Side-chain recognition between a minibinder and ribonuclease VapC

The target was an archaeal ribonuclease VapC, or possibly one domain of it: MIVVDASALVKYILHEEGWDRVAFYIREMRPLYSVDHVVKEVGNALWKHSLKKVVDTTTVLKLFQAFLRLIETEVIVVEPEIKYVQSALEIALQEGITLYDALYIAQAQRLGAPMITSDRKQAEVATRLGIHVHLIA

The starting design was an 83-residue minibinder: SRLVEMGVKHFKKAVEENKEYEPKFRIGILLGALAEIMLTYDYNIKELEELKEEVKKILKKEGFEKDLPYVDYPVDGQIKKLQ

Predicted complex (target, then binder):
């Protein structure tokens, strides 16, 4: 069981450097968990990559459809953010991170699960709270 | 099995239909197609293991040998749900 944030998922979906490390942890540490907010974050990140012309629009749409299929088949188990949002707000206020970032930490904390992220600040906060973190730089 | 043959045909169609995309993006699209196949057909555990091996053969032939570990995760996840 491992919690994944949007930064790690985008690296995996776009086959960016380090994607194979993400794939390894996803495969070895099943089930893969996230909060439903991740859907908007992945969509927005793919959109940003199209603005930078890293990925064309048609490819973005295909990749997003593929991502939604992984959620639909429960390869990625998304939980409603409302389950964690109060704990996430407490973490955000205490640690000085966004509520969005704190959602994944709150989920990992409740599940007693490790996290995978490519965000250094996310990793630092989670580690400080006693969560085992796989940082993909 | 017959269901595995149908899934393999479906996956080969996805390979052909998406050849115009860059190789690094094609693998993500094809993993989505694999997930859709497992949603479409009601495979048992033995059939899922057979499907996994047939899909890997196709990806290897198409030049995705470095990406074969990607296939394990979605299929093994479905097998675990059936156990």
């Amino acid at each position: 069981m491992i919690v994944v944030d949007a930064s790690a998922l985008v690296k995996y979906i776009l086959h960016e450097e380090g994607w194979d490390r993400v794939a390894f942890y996803i495969r070895e540490m099943r089930p893969l968990y996230s909060v439903d907010h991740v859907v908007k974050e992945v969509g927005n990140a793919l959109w940003k990559h199209s603005l930078k012309k890293v990925v064309d629009t048609t490819t973005v749409l295909k990749l997003f459809q593929a991502f939604l299929r992984l959620i639909e088949t429960e390869v990625i188990v998304v939980e409603p953010e409302i389950k964690y949002v109060q704990s996430a707000l407490e973490i955000a206020l205490q640690e000085g991170i966004t509520l969005y970032d704190a959602l994944y930490i709150a989920q990992a904390q409740r599940l007693g699960a490790p996290m995978i992220t490519s965000d250094r600040k996310q990793a630092e906060v989670a580690t400080r709270l006693g969560i085992h973190v796989h940082l993909i730089a | 099995s017959r269901l595995v043959e149908m899934g393999v045909k479906h996956f080969k169609k996805a390979v052909e239909e998406n050849k115009e995309y860059e190789p690094k993006f094609r693998i993500g699209i094809l993993l989505g197609a694999l997930a859709e196949i497992m949603l479409t057909y009601d495979y048992n555990i033995k059939e899922l293991e057979e499907l996994k091996e047939e899909v890997k053969k196709i990806l290897k032939k198409e030049g995705f040998e470095k990406d074969l570990p990607y296939v394990d995760y979605p299929v093994d996840g479905q097998i675990k749900k059936l156990q």

Nothing was measured in a laboratory; every structure and every effect described here was a computed prediction.

The binder met the target mainly through its second and fourth helices. On helix 2, F25 lay among target L14, V55, T59 and L63, I29 rested on target K62, and A35 and L39 reached target T73. On helix 4, Y70 lay against target Y12, H15, W19 and A23, while Y73 sat among target I26, R27, R30, L32 and V75.

Round 1. When Y21V+M38F+Y70D was introduced into the starting design, predicted binding improved greatly. Binder D70 gave up the ring's broad packing for a salt bridge with target R27 and a hydrogen bond to target Y12. Loop residue V21 only grazed target T59, where tyrosine had also covered T58 and K62, and F38 on helix 2 brushed target T73. The charge pair plausibly helped, but no swap was tested alone. This variant became the working design.

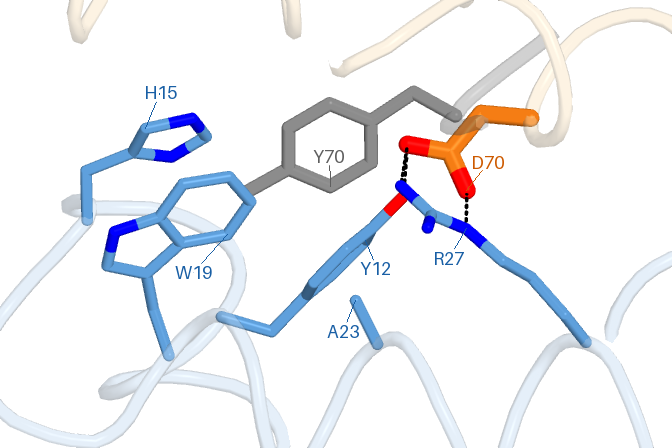
Y70D, with the old side chain gray, the new one orange, and target Y12, H15, W19, A23 and R27 blue. Here and below, any dashes link polar atoms that lie close in one sampled model; the discussion ignores those that don't recur across predictions.

Round 2. As for K24L+I27S+Y73W, the binder was predicted to hold the target far more loosely. Binder K24 and I27, on helix 2, had both leaned on target H15, and Y73 had hydrogen-bonded to the backbone of target V75. The variant could not be placed reliably, so the cause stayed unresolved, and it was dropped.

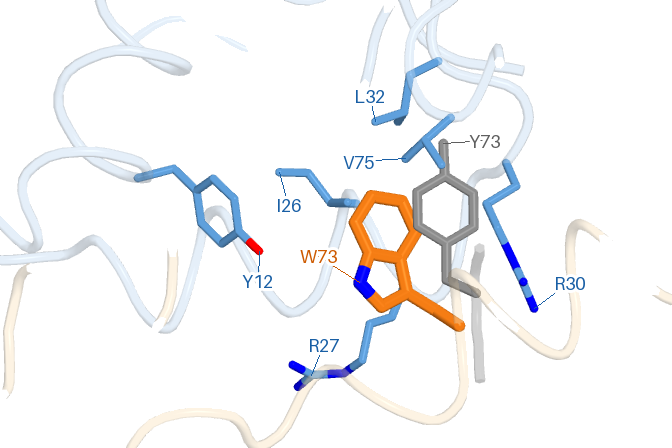
Y73W beside target I26, R27, R30, L32 and V75.

Round 3. With I29L installed, the design was computed to be a far inferior binder. Leucine met target K62 and L63 just as isoleucine had, so the contacts hardly explained the loss. The site may have been sensitive to where the side chain branched. Isoleucine stayed.

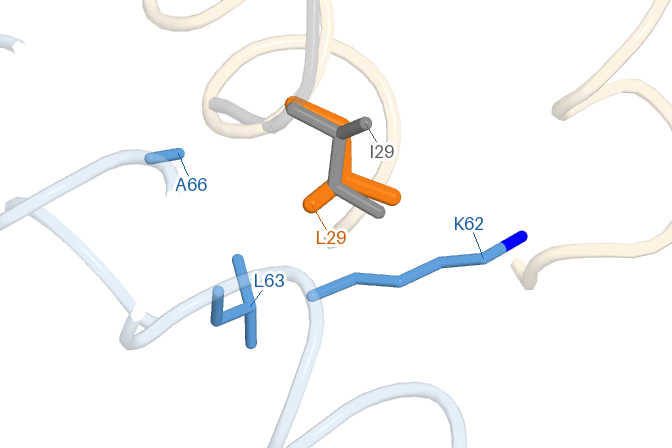
I29L with target K62, L63 and A66.

Round 4. The consequence of E17K+L39Y+Y73T was much worse predicted binding. Threonine kept only target I26 from the tyrosine's partners, and binder Y39 skimmed target E72, where leucine had packed against E72 and T73. Position 17, on helix 1, scarcely reached target K62 with either charge. Lost packing was the likely cost, and none of the swaps was kept.

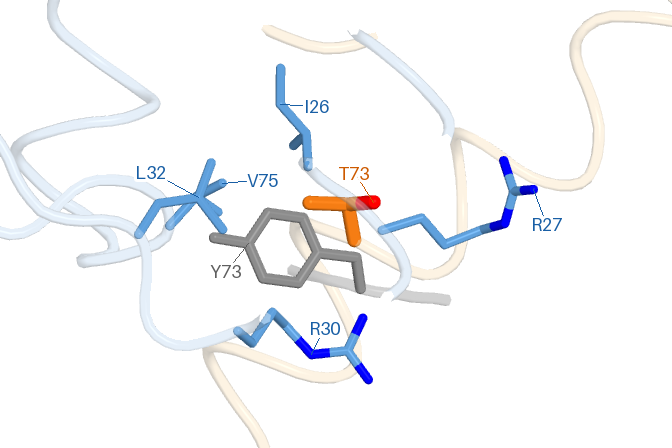
Y73T among target I26, R27, R30, L32 and V75.

Round 5. Following Y73E, the binder was expected to bind more weakly. Glutamate lay along target R27 and R30 and formed a salt bridge with R30, but abandoned target I26, L32 and V75. The charge pair apparently could not repay the ring's nonpolar contacts and hydrogen bond, so tyrosine remained.

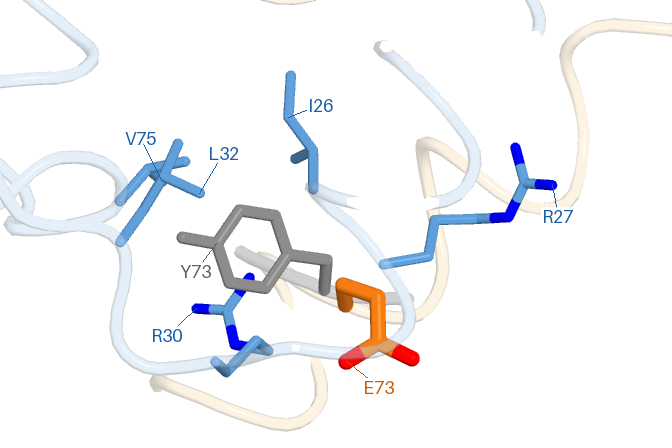
Y73E with target I26, R27, R30, L32 and V75.

Round 6. When P74F entered the working design, modelled binding improved greatly. Proline on helix 4 had hardly reached target V75, whereas phenylalanine packed against both L70 and V75, although binder Y73 lost its packing with target L32 and V75. Covering this hydrophobic patch probably drove the gain, and removing a proline may also have steadied the helix. The swap was carried forward.

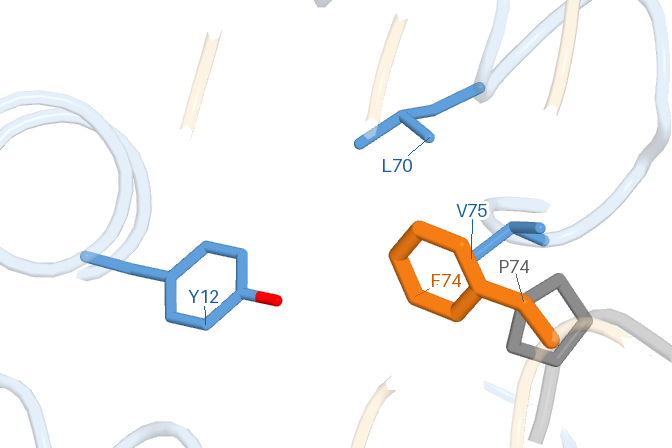
P74F beside target Y12, L70 and V75.

Round 7. In the case of I29E+K66M+Q78L, predicted binding was far looser, and no dependable arrangement emerged. Binder I29 had lain against target K62 and L63; on helix 4, K66 had touched target W19 and Q78 had hydrogen-bonded to the backbone of target T73. A carboxylate beside L63 might have been costly, but the effects could not be separated. All three were discarded.

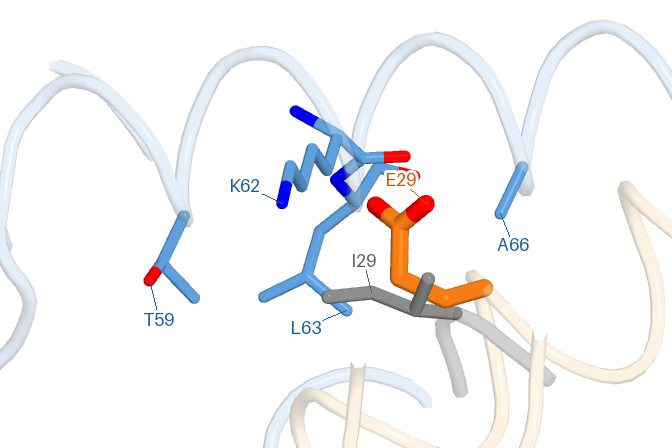
I29E laid onto the earlier design's pose, with target T59, K62, L63 and A66.

Round 8. With A35L+D70E in place, the design was predicted to be a superior binder. Alanine had touched only target R69, while leucine also reached target L70 and T73. Binder E70 preserved the hydrogen bond to target Y12 and the salt bridge with R27, and added packing along that arginine. Either longer side chain could have contributed, and both were kept.

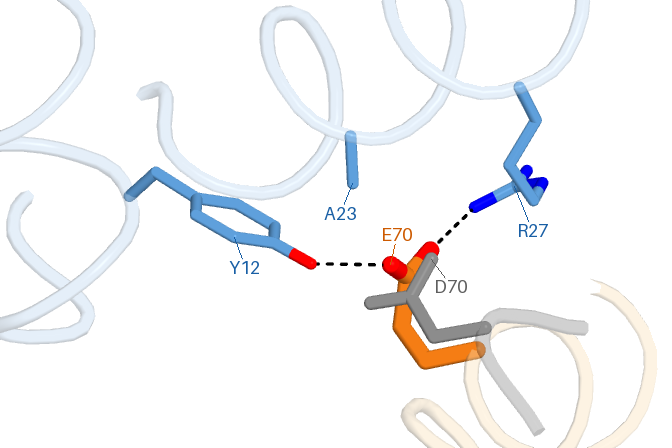
D70E with target Y12, A23 and R27.

Round 9. The effect of K24I+Y73D+F74Y was a steep decline in computed binding. Binder K24 had been marginal, but Y73 and F74 had together covered target I26, L70 and V75. Added polarity probably suited that surface poorly, although the modelled complex was too uncertain to show new contacts. The working design stood.

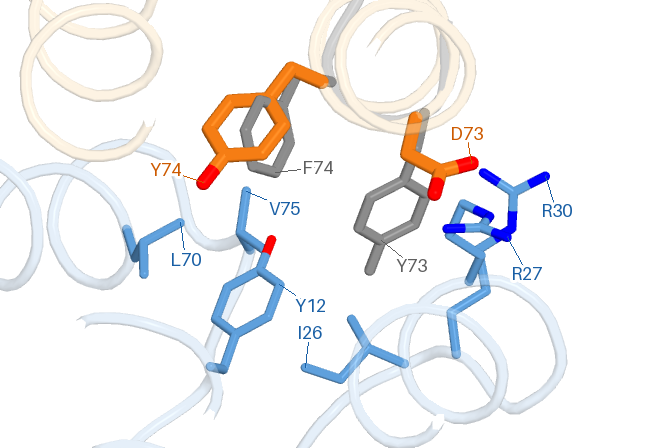
Y73D+F74Y laid onto the earlier design's pose, with target I26, R27, R30, L70 and V75.

Round 10. After G32Y, the binder was predicted to bind much more weakly. This helix 2 glycine had hydrogen-bonded to target R69 through its backbone; tyrosine instead pressed against target Q65, A66 and R69. The helices probably approached too closely to accommodate a ring, and glycine was retained.

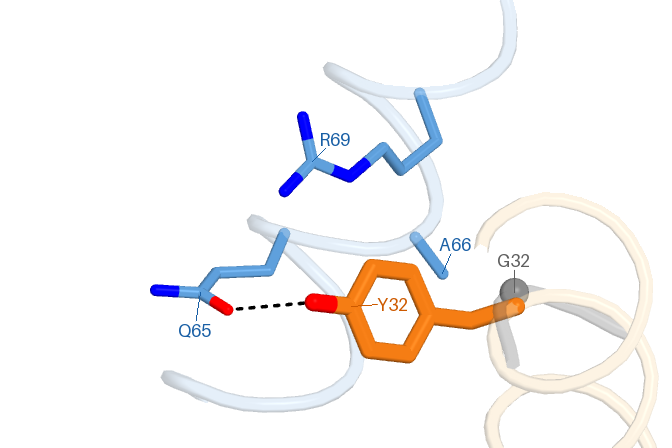
G32Y facing target Q65, A66 and R69.

Round 11. When I27H was introduced, predicted binding weakened. Histidine still touched target H15, as isoleucine had, but binder D67 lost its hydrogen bond to that residue. A second imidazole may have disturbed the polar arrangement there. The swap was set aside.

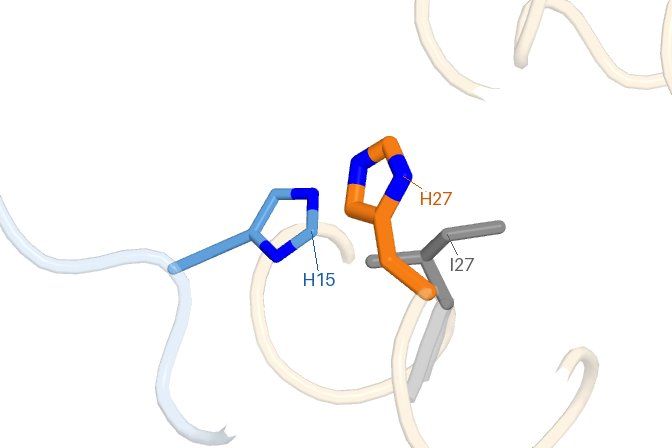
I27H next to target H15.

Round 12. As for K24N+L35Q+L39Y, the modelled hold on the target was far looser. Binder N24 settled against target H15, Q35 hydrogen-bonded to target T73, and Y39 bonded to the backbone of target E72 and T73, but position 35 lost target L70. The new hydrogen bonds perhaps could not replace nonpolar burial, since polar groups must shed water to pair. The set was rejected.

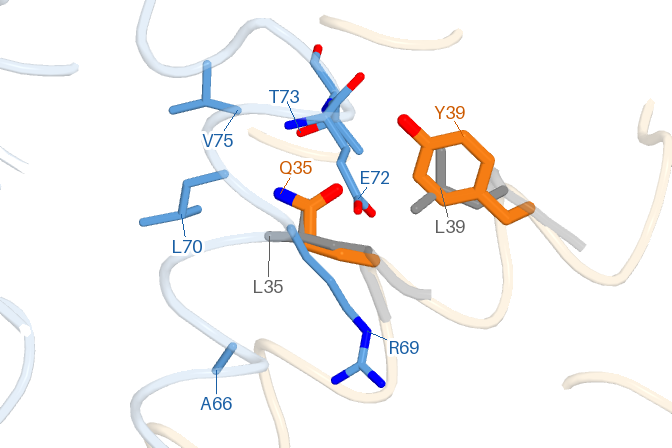
L35Q+L39Y with target R69, L70, E72 and T73.

Round 13. With Y73H installed, the design was modelled as a much poorer binder. Histidine packed against and hydrogen-bonded to target R27 but let go of I26, R30 and V75. The whole binder shifted, and its L35 left target R69, L70 and T73. Tyrosine, which stayed, thus seemed to help fix the binder's position.

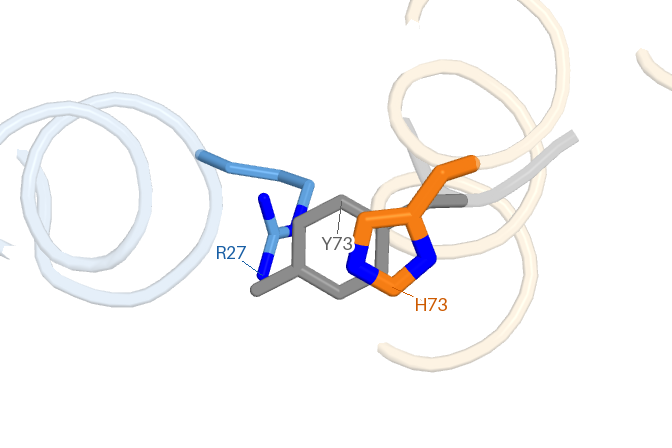
Y73H and target R27, with the old binder laid onto the new pose.

Round 14. The result of G77V was improved predicted binding. Glycine on helix 4 had made only glancing contact with target R30, whereas valine rested on target V75. Binder D76 also formed a salt bridge with target R30, and Q78 a hydrogen bond to the backbone of target T73. Valine presumably extended the hydrophobic cover over V75, and it joined the working design.

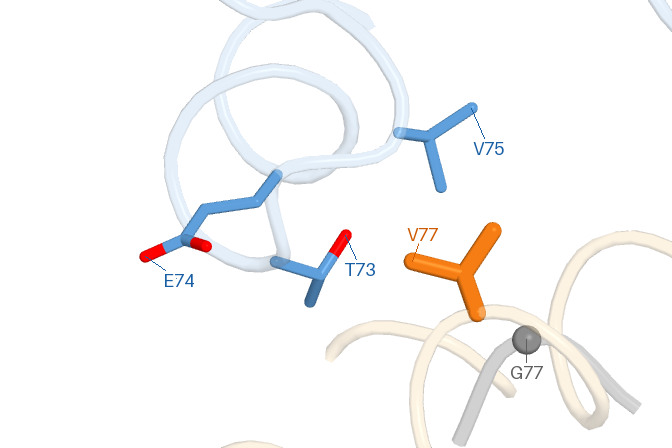
G77V beside target T73, E74 and V75.

Round 15. Following G32S, binding was expected to be weaker. Serine hydrogen-bonded to target R69 in place of glycine's backbone bond and touched target A66, while binder I29 lost target L63. Even a small side chain seemed to hinder close approach, though less than tyrosine had. Glycine stayed.

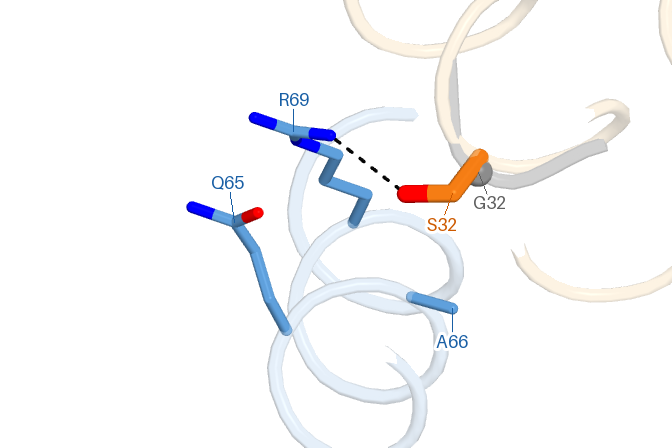
G32S with target Q65, A66 and R69.

Round 16. When V77K was introduced, computed binding weakened. Lysine still met target V75 and added a hydrogen bond to the backbone of target E74, but binder Y73 lost V75 and binder D76 lost its salt bridge with target R30. The long, charged chain apparently unsettled its neighbours, and valine was kept.

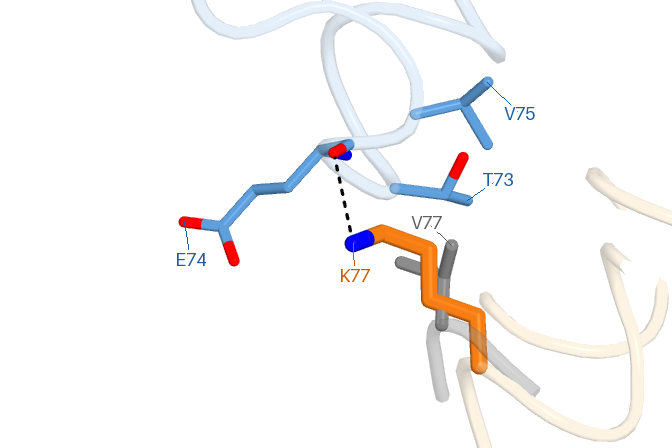
V77K with target T73, E74 and V75.

Round 17. As for F38L, the variant was predicted to bind about as well as the working design. Phenylalanine had lain against target T73, while leucine found no consistent partner, which suggested that this contact mattered little. The swap was not adopted.

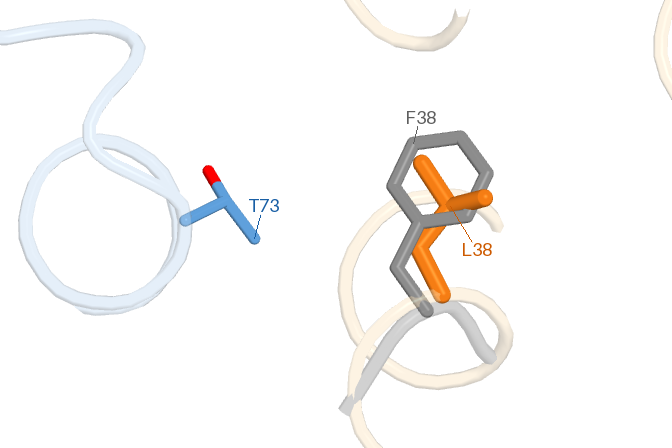
F38L near target T73.

Round 18. With F25Y installed, the design was computed to be a roughly equivalent binder. Either ring packed among target L14, V55, T59 and L63, so the hydroxyl appeared to be tolerated without benefit. Phenylalanine remained.

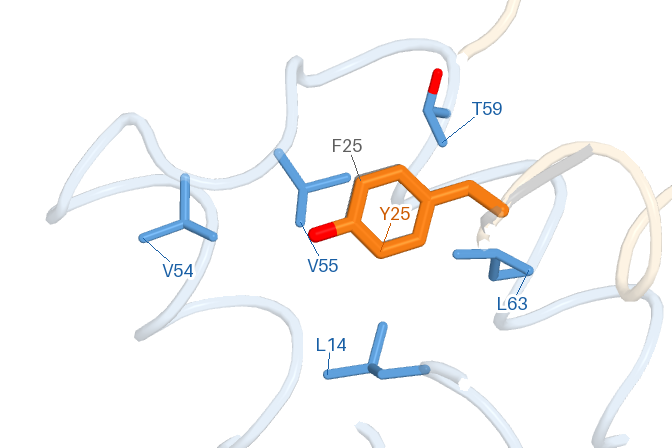
F25Y among target L14, V54, V55, T59 and L63.

The best design of the series carried Y21V+A35L+M38F+Y70E+P74F+G77V and was predicted to bind far better than the start: SRLVEMGVKHFKKAVEENKEVEPKFRIGILLGALLEIFLTYDYNIKELEELKEEVKKILKKEGFEKDLPEVDYFVDVQIKKLQ

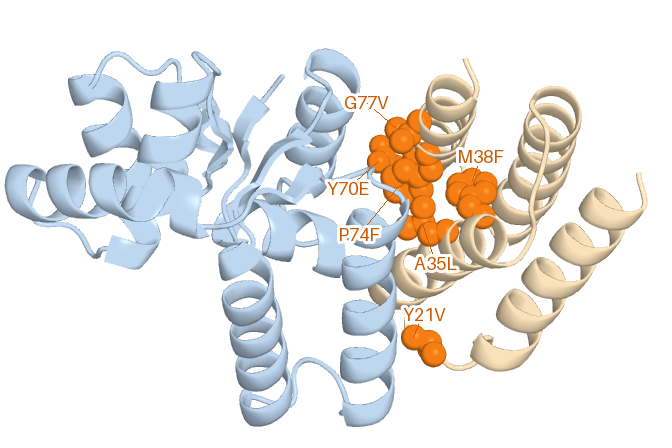
The final complex, with the target pale blue, the binder pale orange, and side chains differing from the start as orange spheres.

The predictions favored a binder that covered target L70 and V75 with nonpolar side chains: phenylalanine at binder position 74, valine at 77 and, on the evidence of a paired swap, leucine at 35. They favored tyrosine at 73, spanning target I26, R27, R30 and V75, and an acidic residue at 70 to pair with target R27 and Y12, although that residue was never changed alone. Along helix 2, they called for phenylalanine or tyrosine at 25, isoleucine at 27 and 29, and glycine at 32 opposite target R69, while position 38 accepted phenylalanine or leucine.

The predictions argued against adding a side chain at binder position 32, altering the branching at 29, replacing the tyrosine at 73, or placing histidine at 27 or lysine at 77. On this surface, new hydrogen bonds and salt bridges generally did not compensate for lost packing around target L70 and V75.